Editing a nanobody against a VOC domain-containing protein

A lone histidine is the only strand residue at this site on a VOC domain-containing protein. The rest is a helix that mixes charged side chains with leucines, and loops that include an arginine, a proline and a run of glycines and polar residues. The binder is a nanobody. All structures and effects on binding here are a model's predictions, plausible guesses rather than measurements.

Target sequence: MACRIGELVLGCREPEVLARFWCEVLDFVVLGREEDGSMEIGPREGFGGPQPTLFLSRRDEPEKGKSRLHIDVNATDRDQDAELERLLKLGARPADIGQTGQEQWHVLADPEGNEFCLLKARLNPL

Starting nanobody: EVQLVESGGGVVQPGGSLRLSCVASRIIISETIMAWYRQTPGNQRDWLATILKDGTIIYADSVKGRFTVSRDNAKNTVYLQMNSLRPEDTALYYCRDFSKSYWGQGTLVTVSS

Predicted structure:
Amino acid sequence: MACRIGELVLGCREPEVLARFWCEVLDFVVLGREEDGSMEIGPREGFGGPQPTLFLSRRDEPEKGKSRLHIDVNATDRDQDAELERLLKLGARPADIGQTGQEQWHVLADPEGNEFCLLKARLNPL
Amino acid sequence: EVQLVESGGGVVQPGGSLRLSCVASRIIISETIMAWYRQTPGNQRDWLATILKDGTIIYADSVKGRFTVSRDNAKNTVYLQMNSLRPEDTALYYCRDFSKSYWGQGTLVTVSS
């Protein structure tokens, strides 16, 4: 037997901004709020299901630089170009310039500059 | 193969305006996500704006309110209207097919007193 990933923690300056973004990206809902402004988001069924929850940990001065871990996502109900357009409208921005012409994924940043990728494959929804 | 040709760069005083053009061939810009970037020597290319297939335009905060993107589907051309130019806008400006790494040669914009 082994551990499961139950929850991911992301340090951030404005949990409300990231919650709005990531809830729309992942179809997550707010599961809880802390007095310091931190927020937990996750699937409607809450903690302990097949997907980990995401805890947006409020920091006055979050660490500078690129994240060492990405949250990479795949479209479920549309092709990659259509999902890219949806993510850009939600506030994602291009992050890396990837100049080979051969990449099948898009490197993006969330509203606080955390890098993530939109991958090529289309997955079934959960 | 896809070709993107930028033009319209030049020398302009601070507060001035320029209109850049990007003429595309072998792609249909109304069916393509197109973007504008700029680059100063020794730095990464900066994303400026993206025009989506449906015509929605997303701007970087650094240029919002000063730069405007448009396109002319009949001429297969994307435009960047730059107003209220500042010395820090001096750069080589590129357009890009956002889904691929096709870039033009760039057009140089110099903003100086």

Residues are numbered sequentially along each chain, not by an antibody scheme. At the start, the binder's I33 in CDR1 lies against target D81, L84 and E85. CDR2 covers target D81, E85 and K89, while framework W47 rests on target R93 and P94. CDR3 reaches target D81, L84, P94 and G101. Each round edits the current lead, meaning the best design so far.

Round 1 makes S99G in CDR3, and the mutant should bind the target far less avidly than the current lead. The binder's serine forms a hydrogen bond with target D81, and with glycine the model cannot place the nanobody reliably. Losing the hydroxyl, loosening the loop, or both may be responsible.

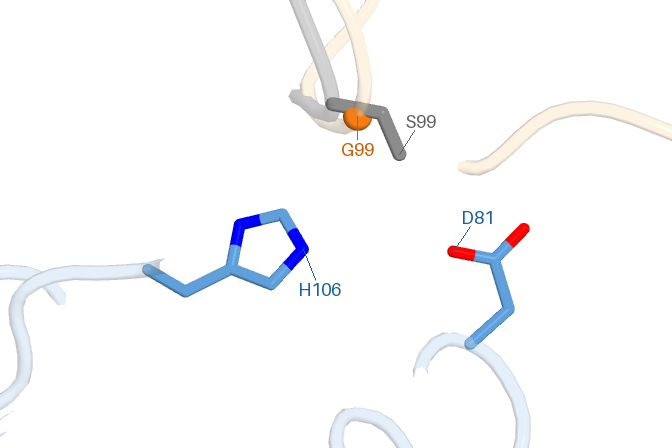
S99G near target D81 and H106, with the old side chain in gray, the new one in orange and target residues in blue. Only one of the repeated predictions is pictured each time, with dashes for its possible hydrogen bonds; the discussion ignores those that don't recur across predictions.

Round 2 tries I33R, and predicted binding drops. The isoleucine's contacts with target D81, L84 and E85 give way to an uncertain binding mode. Arginine looks like a natural partner for acidic residues, but this spot probably needs compact nonpolar packing more than an opposite charge.

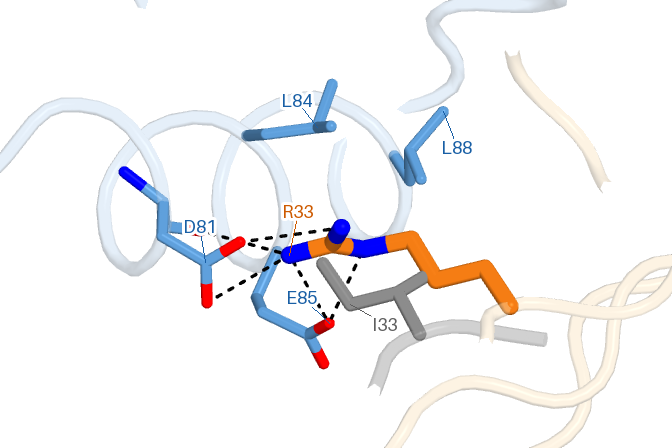
I33R with target D81, L84, E85 and L88.

In round 3, the prediction is that F98K greatly weakens binding. The binder's phenylalanine sits against target L84 and P94, whereas the lysine variant finds no dependable position. Those nonpolar partners presumably cannot compensate a charged amine for the water it gives up.

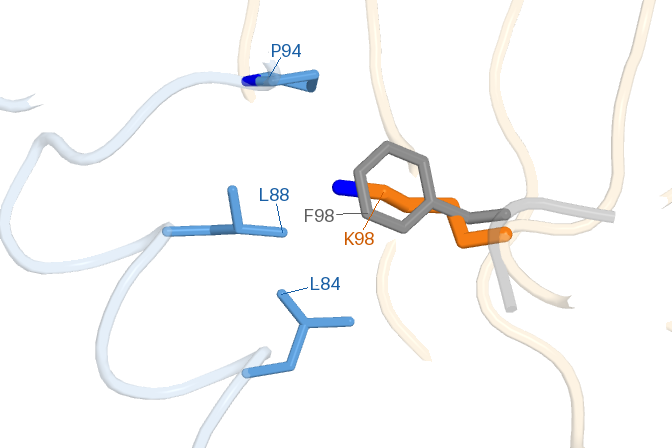
F98K, laid onto the earlier design's pose, with target L84, L88 and P94.

As for I58T in round 4, the nanobody ends up binding far worse in the model. Isoleucine leans on target K89, whose side chain has a long hydrocarbon stem, and with threonine the docking becomes uncertain. A hydroxyl probably suits this surface poorly. The starting design is still the current lead.

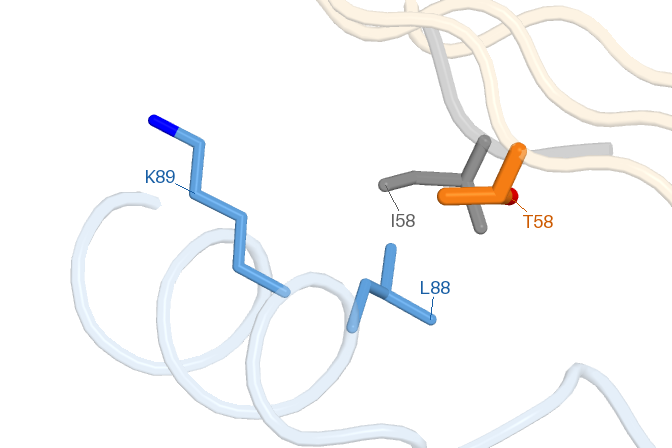
I58T with target L88 and K89.

In round 5, predicted binding by the S101G variant surpasses that of the current lead. The binder's serine touches target G101 and hydrogen bonds to its backbone, while the new glycine uses its own backbone to bond with target Q102. Elsewhere, binder R96 gains a hydrogen bond to the backbone of target G101, and binder I58 meets target R93. Glycine may let CDR3 settle more comfortably against the target loop. S101G is carried forward.

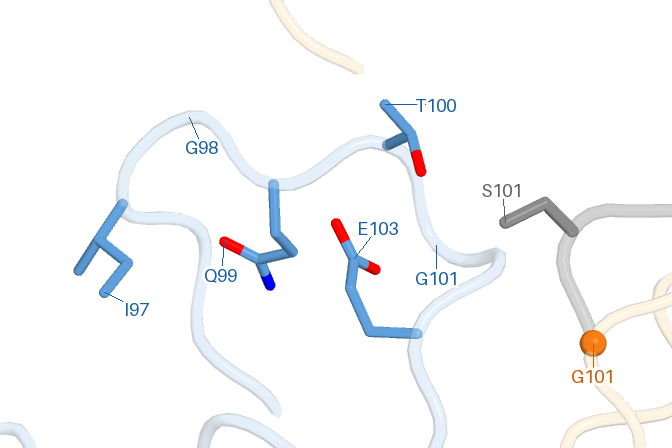
S101G beside the target loop from I97 to G101, and target E103.

Round 6 makes R96T, and this mutant should bind about as well as the current lead. Threonine gives up the arginine's hold on target G101 and makes no lasting contact, but binder R45 gains a hydrogen bond to the backbone of target Q99. One bond may offset the other. The lead keeps R96.

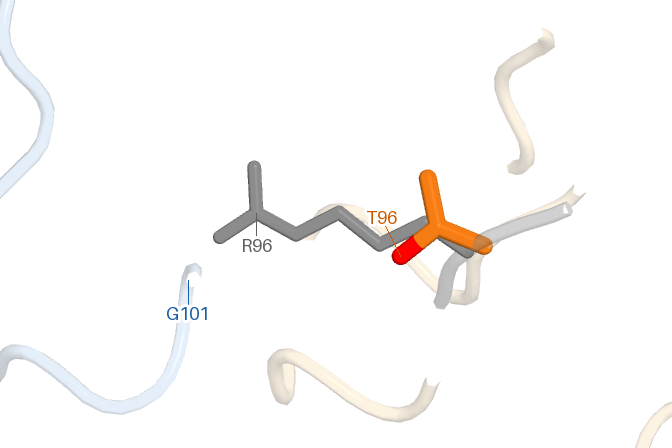
R96T with target G101.

Round 7 tries S99D, and binding drops, according to the model. A hydrogen bond to target D81 is replaced by a negative charge close to that same acid, and binder I58 loses touch with target R93. Repulsion between the carboxylates is the likely cost, so serine stays.

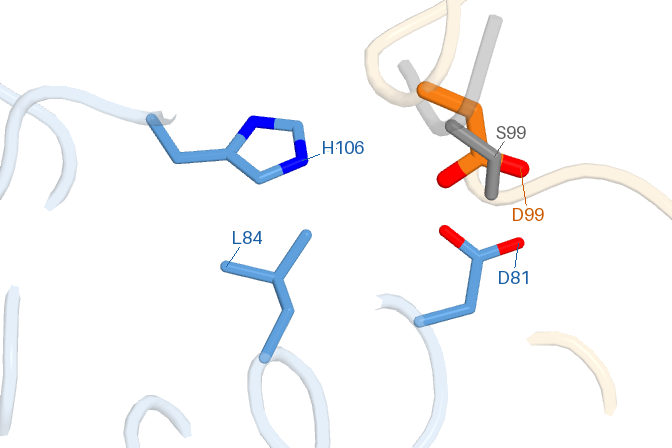
S99D with target D81, L84 and H106.

In round 8, the expectation is that K53R strengthens binding. Both versions of this CDR2 residue lie against target D81 and E85 and make a backbone hydrogen bond to E85, but the salt bridge moves from D81 to E85. Arginine's longer reach and broad charged tip may pair better with the glutamate. K53R joins the lead.

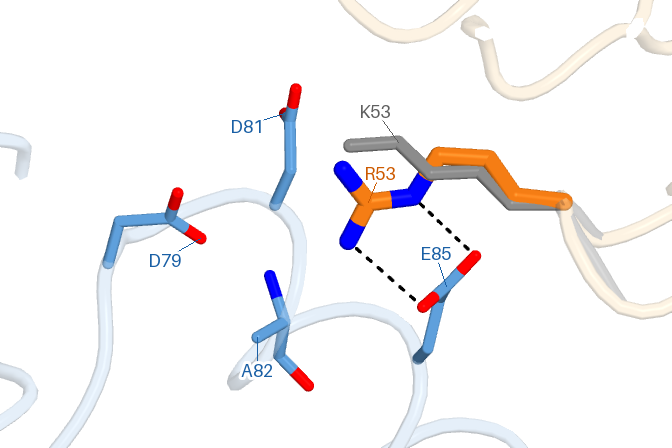
K53R with target D79, D81, A82 and E85.

With I29V in round 9, the modelled nanobody ends up binding about as well as before. Neither side chain at this CDR1 position keeps contact with the target, which probably explains why trimming it matters so little. The edit is set aside.

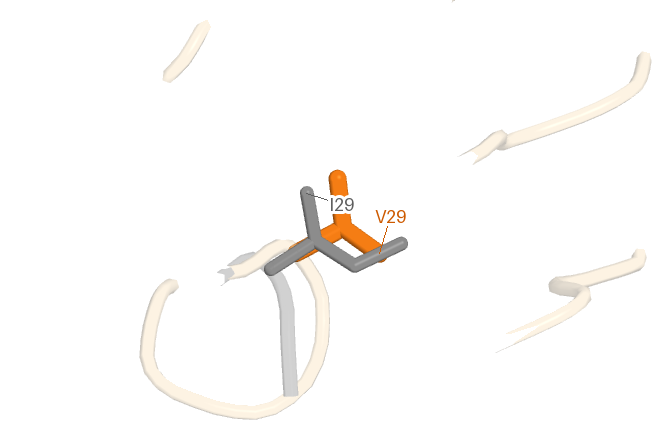
I29V, with no target residue close enough to be drawn.

In round 10, computed binding by the I58K variant trails that of the current lead. Isoleucine now rests on target L88 and R93, and lysine leaves them for target K89. Binder D61 gains a salt bridge with target R93, but that apparently does not repay the lost nonpolar packing and the meeting of like charges. I58 stays.

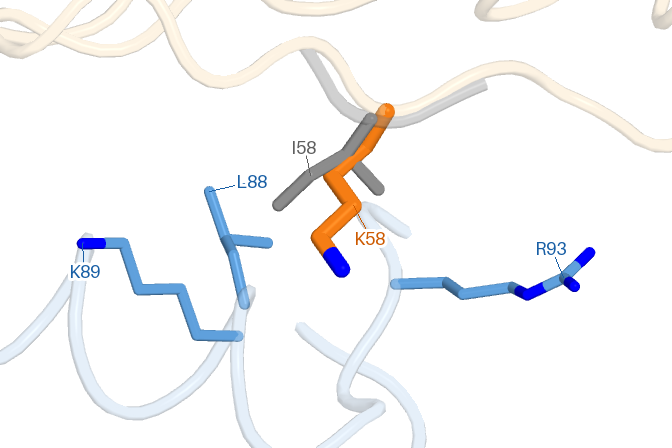
I58K with target L88, K89 and R93.

Round 11 makes G101V in the binder, and the mutant should bind less avidly than the current lead. Glycine only grazes target G101 and Q102. Valine presses against both, while binder I33 loses contact with target L84. A branched nonpolar group may fit this polar loop poorly and shift the nanobody, so more local contact need not help. The edit is dropped.

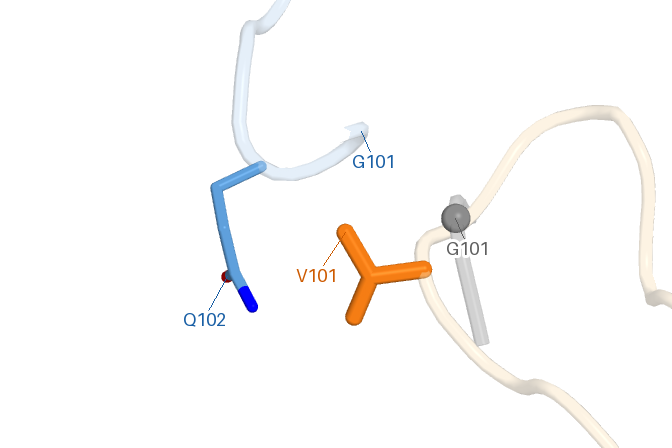
Binder edit G101V with target G101 and Q102.

Round 12 tries I33V, F98T and S99R together, and predicted binding drops steeply. In the lead, I33 covers target D81, L84 and E85, F98 covers target L84, P94 and H106, and S99 only brushes target D81 and H106. The variant has no trustworthy placement. Shrinking both side chains over L84 while adding a bulky arginine could spoil the fit, but no single edit can be blamed, and none is kept.

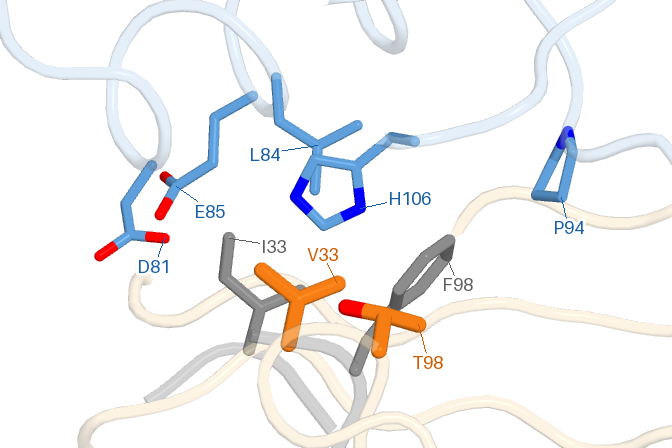
I33V and F98T with target D81, L84, E85, P94 and H106.

In round 13, the prediction is that I58V, F98M and G101N together strengthen binding. V58 keeps target L88 but releases R93, and M98 keeps target L84 but releases P94 and H106. N101 lies against target Q102, bonds to it through its own backbone, and hydrogen bonds to the backbone of target E103.

Elsewhere, binder R45 gains hydrogen bonds to target D96 and the backbone of T100, binder T50 meets target L88, and binder I33 leaves target L84. Better anchoring along the target loop may outweigh the lost packing, though the credit cannot be divided among the edits. All three are carried forward.

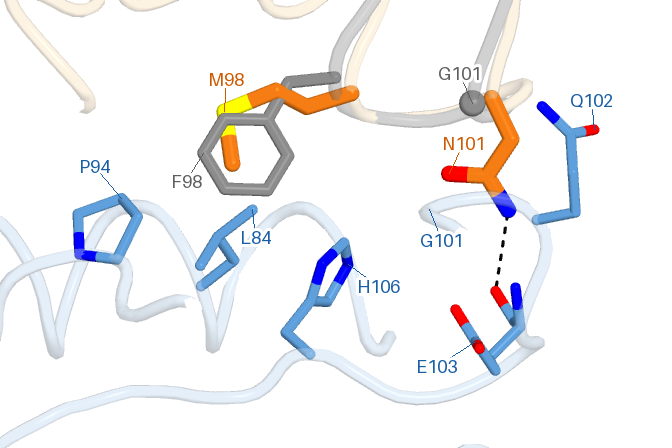
F98M and G101N with target L84, P94, G101, Q102, E103 and H106.

As for V58I in round 14, the nanobody is expected to bind about as well as before. The residue's contact shifts from target L88 to target R93. Either branched hydrocarbon seems acceptable, which suggests that I58V was not the main source of the previous gain. The lead keeps valine.

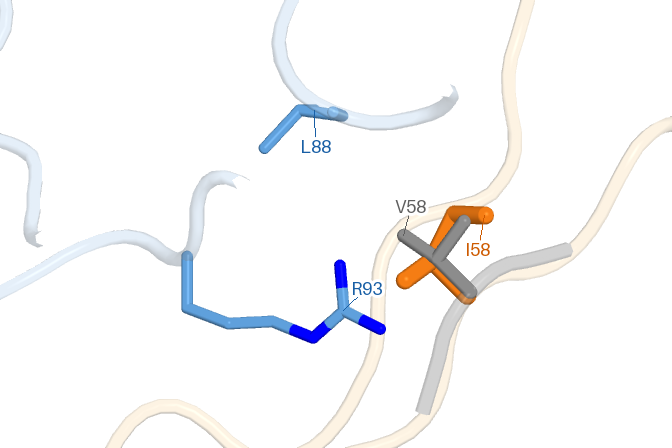
V58I with target L88 and R93.

In round 15, modelled binding by the I33N variant falls far behind that of the current lead. Isoleucine touches target D81 and E85, and asparagine keeps only E85. Binder R53 also loses its backbone hydrogen bond to E85, and binder V58 parts from target L88. Isoleucine, which is retained, may help seat CDR2 on the helix as well as making its own contacts.

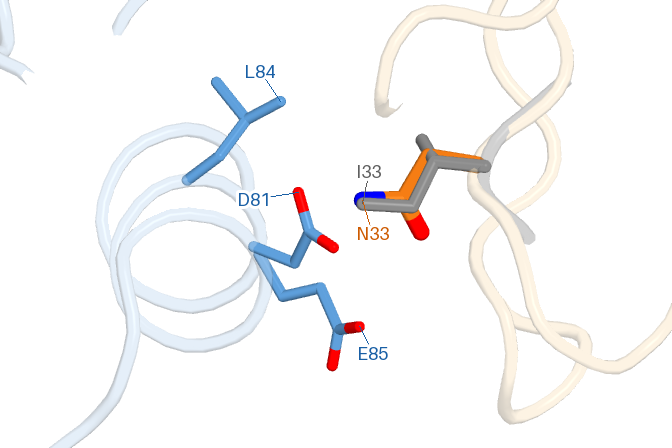
I33N with target D81, L84 and E85.

Round 16 combines I33L, V58I and M98F, and this mutant should bind less avidly than the current lead. L33 trades target D81 for L84, I58 trades target L88 for R93, and F98 adds target P94 to L84. Binder N101 gains packing and a hydrogen bond at target G101, but binder R96 loses its bond there. Binder R45 loses its bond to target D96, and binder T50 leaves target L88. Since V58I alone is neutral, suspicion falls on the other edits or the combination. The lead is unchanged.

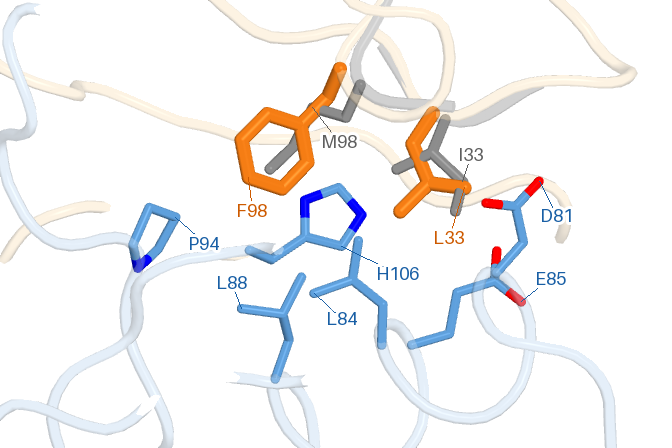
I33L and M98F with target D81, L84, E85, L88, P94 and H106.

Round 17 tries T32K, I33L and M98F, and binding drops sharply in the model. L33 again trades target D81 for L84, and F98 again adds target P94. Binder R45 and N101 lose their bonds to the backbones of target T100 and E103, respectively, and binder T50 leaves target L88. Binder position 32 has no stable target contact before or after, so the contacts do not reveal what T32K contributes. As in round 16, the leucine and phenylalanine may pull the nanobody off some of its loop anchors. These edits are discarded.

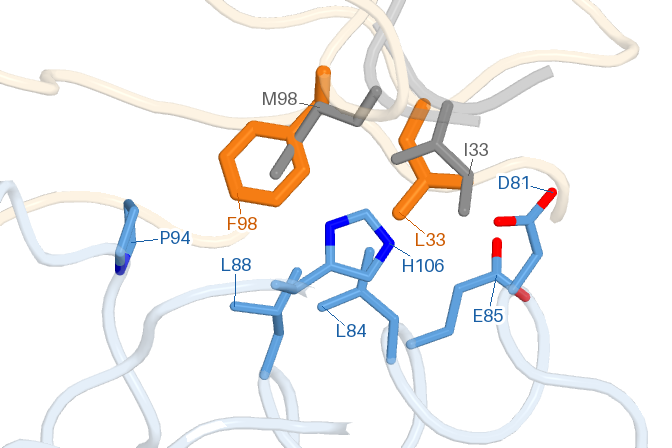
I33L and M98F in the round 17 variant, with target D81, L84, E85, L88, P94 and H106.

The best design overall comes from round 13. It differs from the start by K53R, I58V, F98M and S101N, and it is predicted to bind far better, with a confidently modelled interface.

Final nanobody: EVQLVESGGGVVQPGGSLRLSCVASRIIISETIMAWYRQTPGNQRDWLATILRDGTIVYADSVKGRFTVSRDNAKNTVYLQMNSLRPEDTALYYCRDMSKNYWGQGTLVTVSS

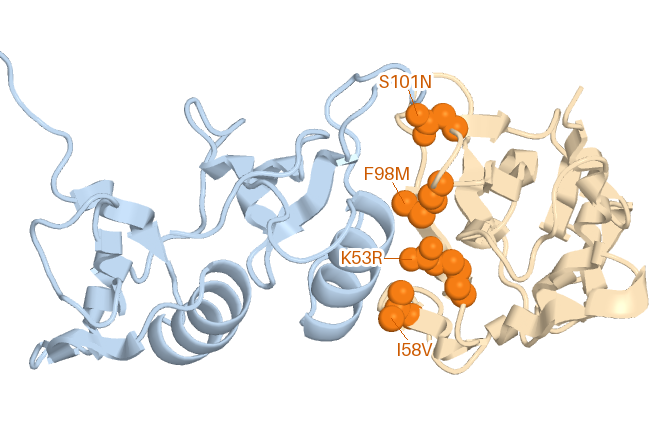
The final complex, with the target in pale blue, the binder in pale orange and side chains that differ from the start as orange spheres.

The predictions favor a binder that meets the target helix with nonpolar side chains: isoleucine at 33 against target D81 and E85, valine or isoleucine at 58 near target L88, and a large hydrophobic residue at 98 on target L84, methionine in the best combination. Charge belongs where it finds a partner, as with binder R53 at target E85 and binder D54 at target K89. Binder position 99 favors serine, a small hydrogen bond donor for target D81.

Along the target loop from D96 to E103, the favored design uses hydrogen bonds involving backbone atoms, made by binder R45, R96, N101 and W103, although R96 can give way to threonine at little predicted cost. Binder W47, never edited, covers target R93 and P94. The predictions argue against polar or charged residues at binder positions 33, 58 and 98, glycine or an acid at 99, valine at 101, and pairing leucine at 33 with phenylalanine at 98.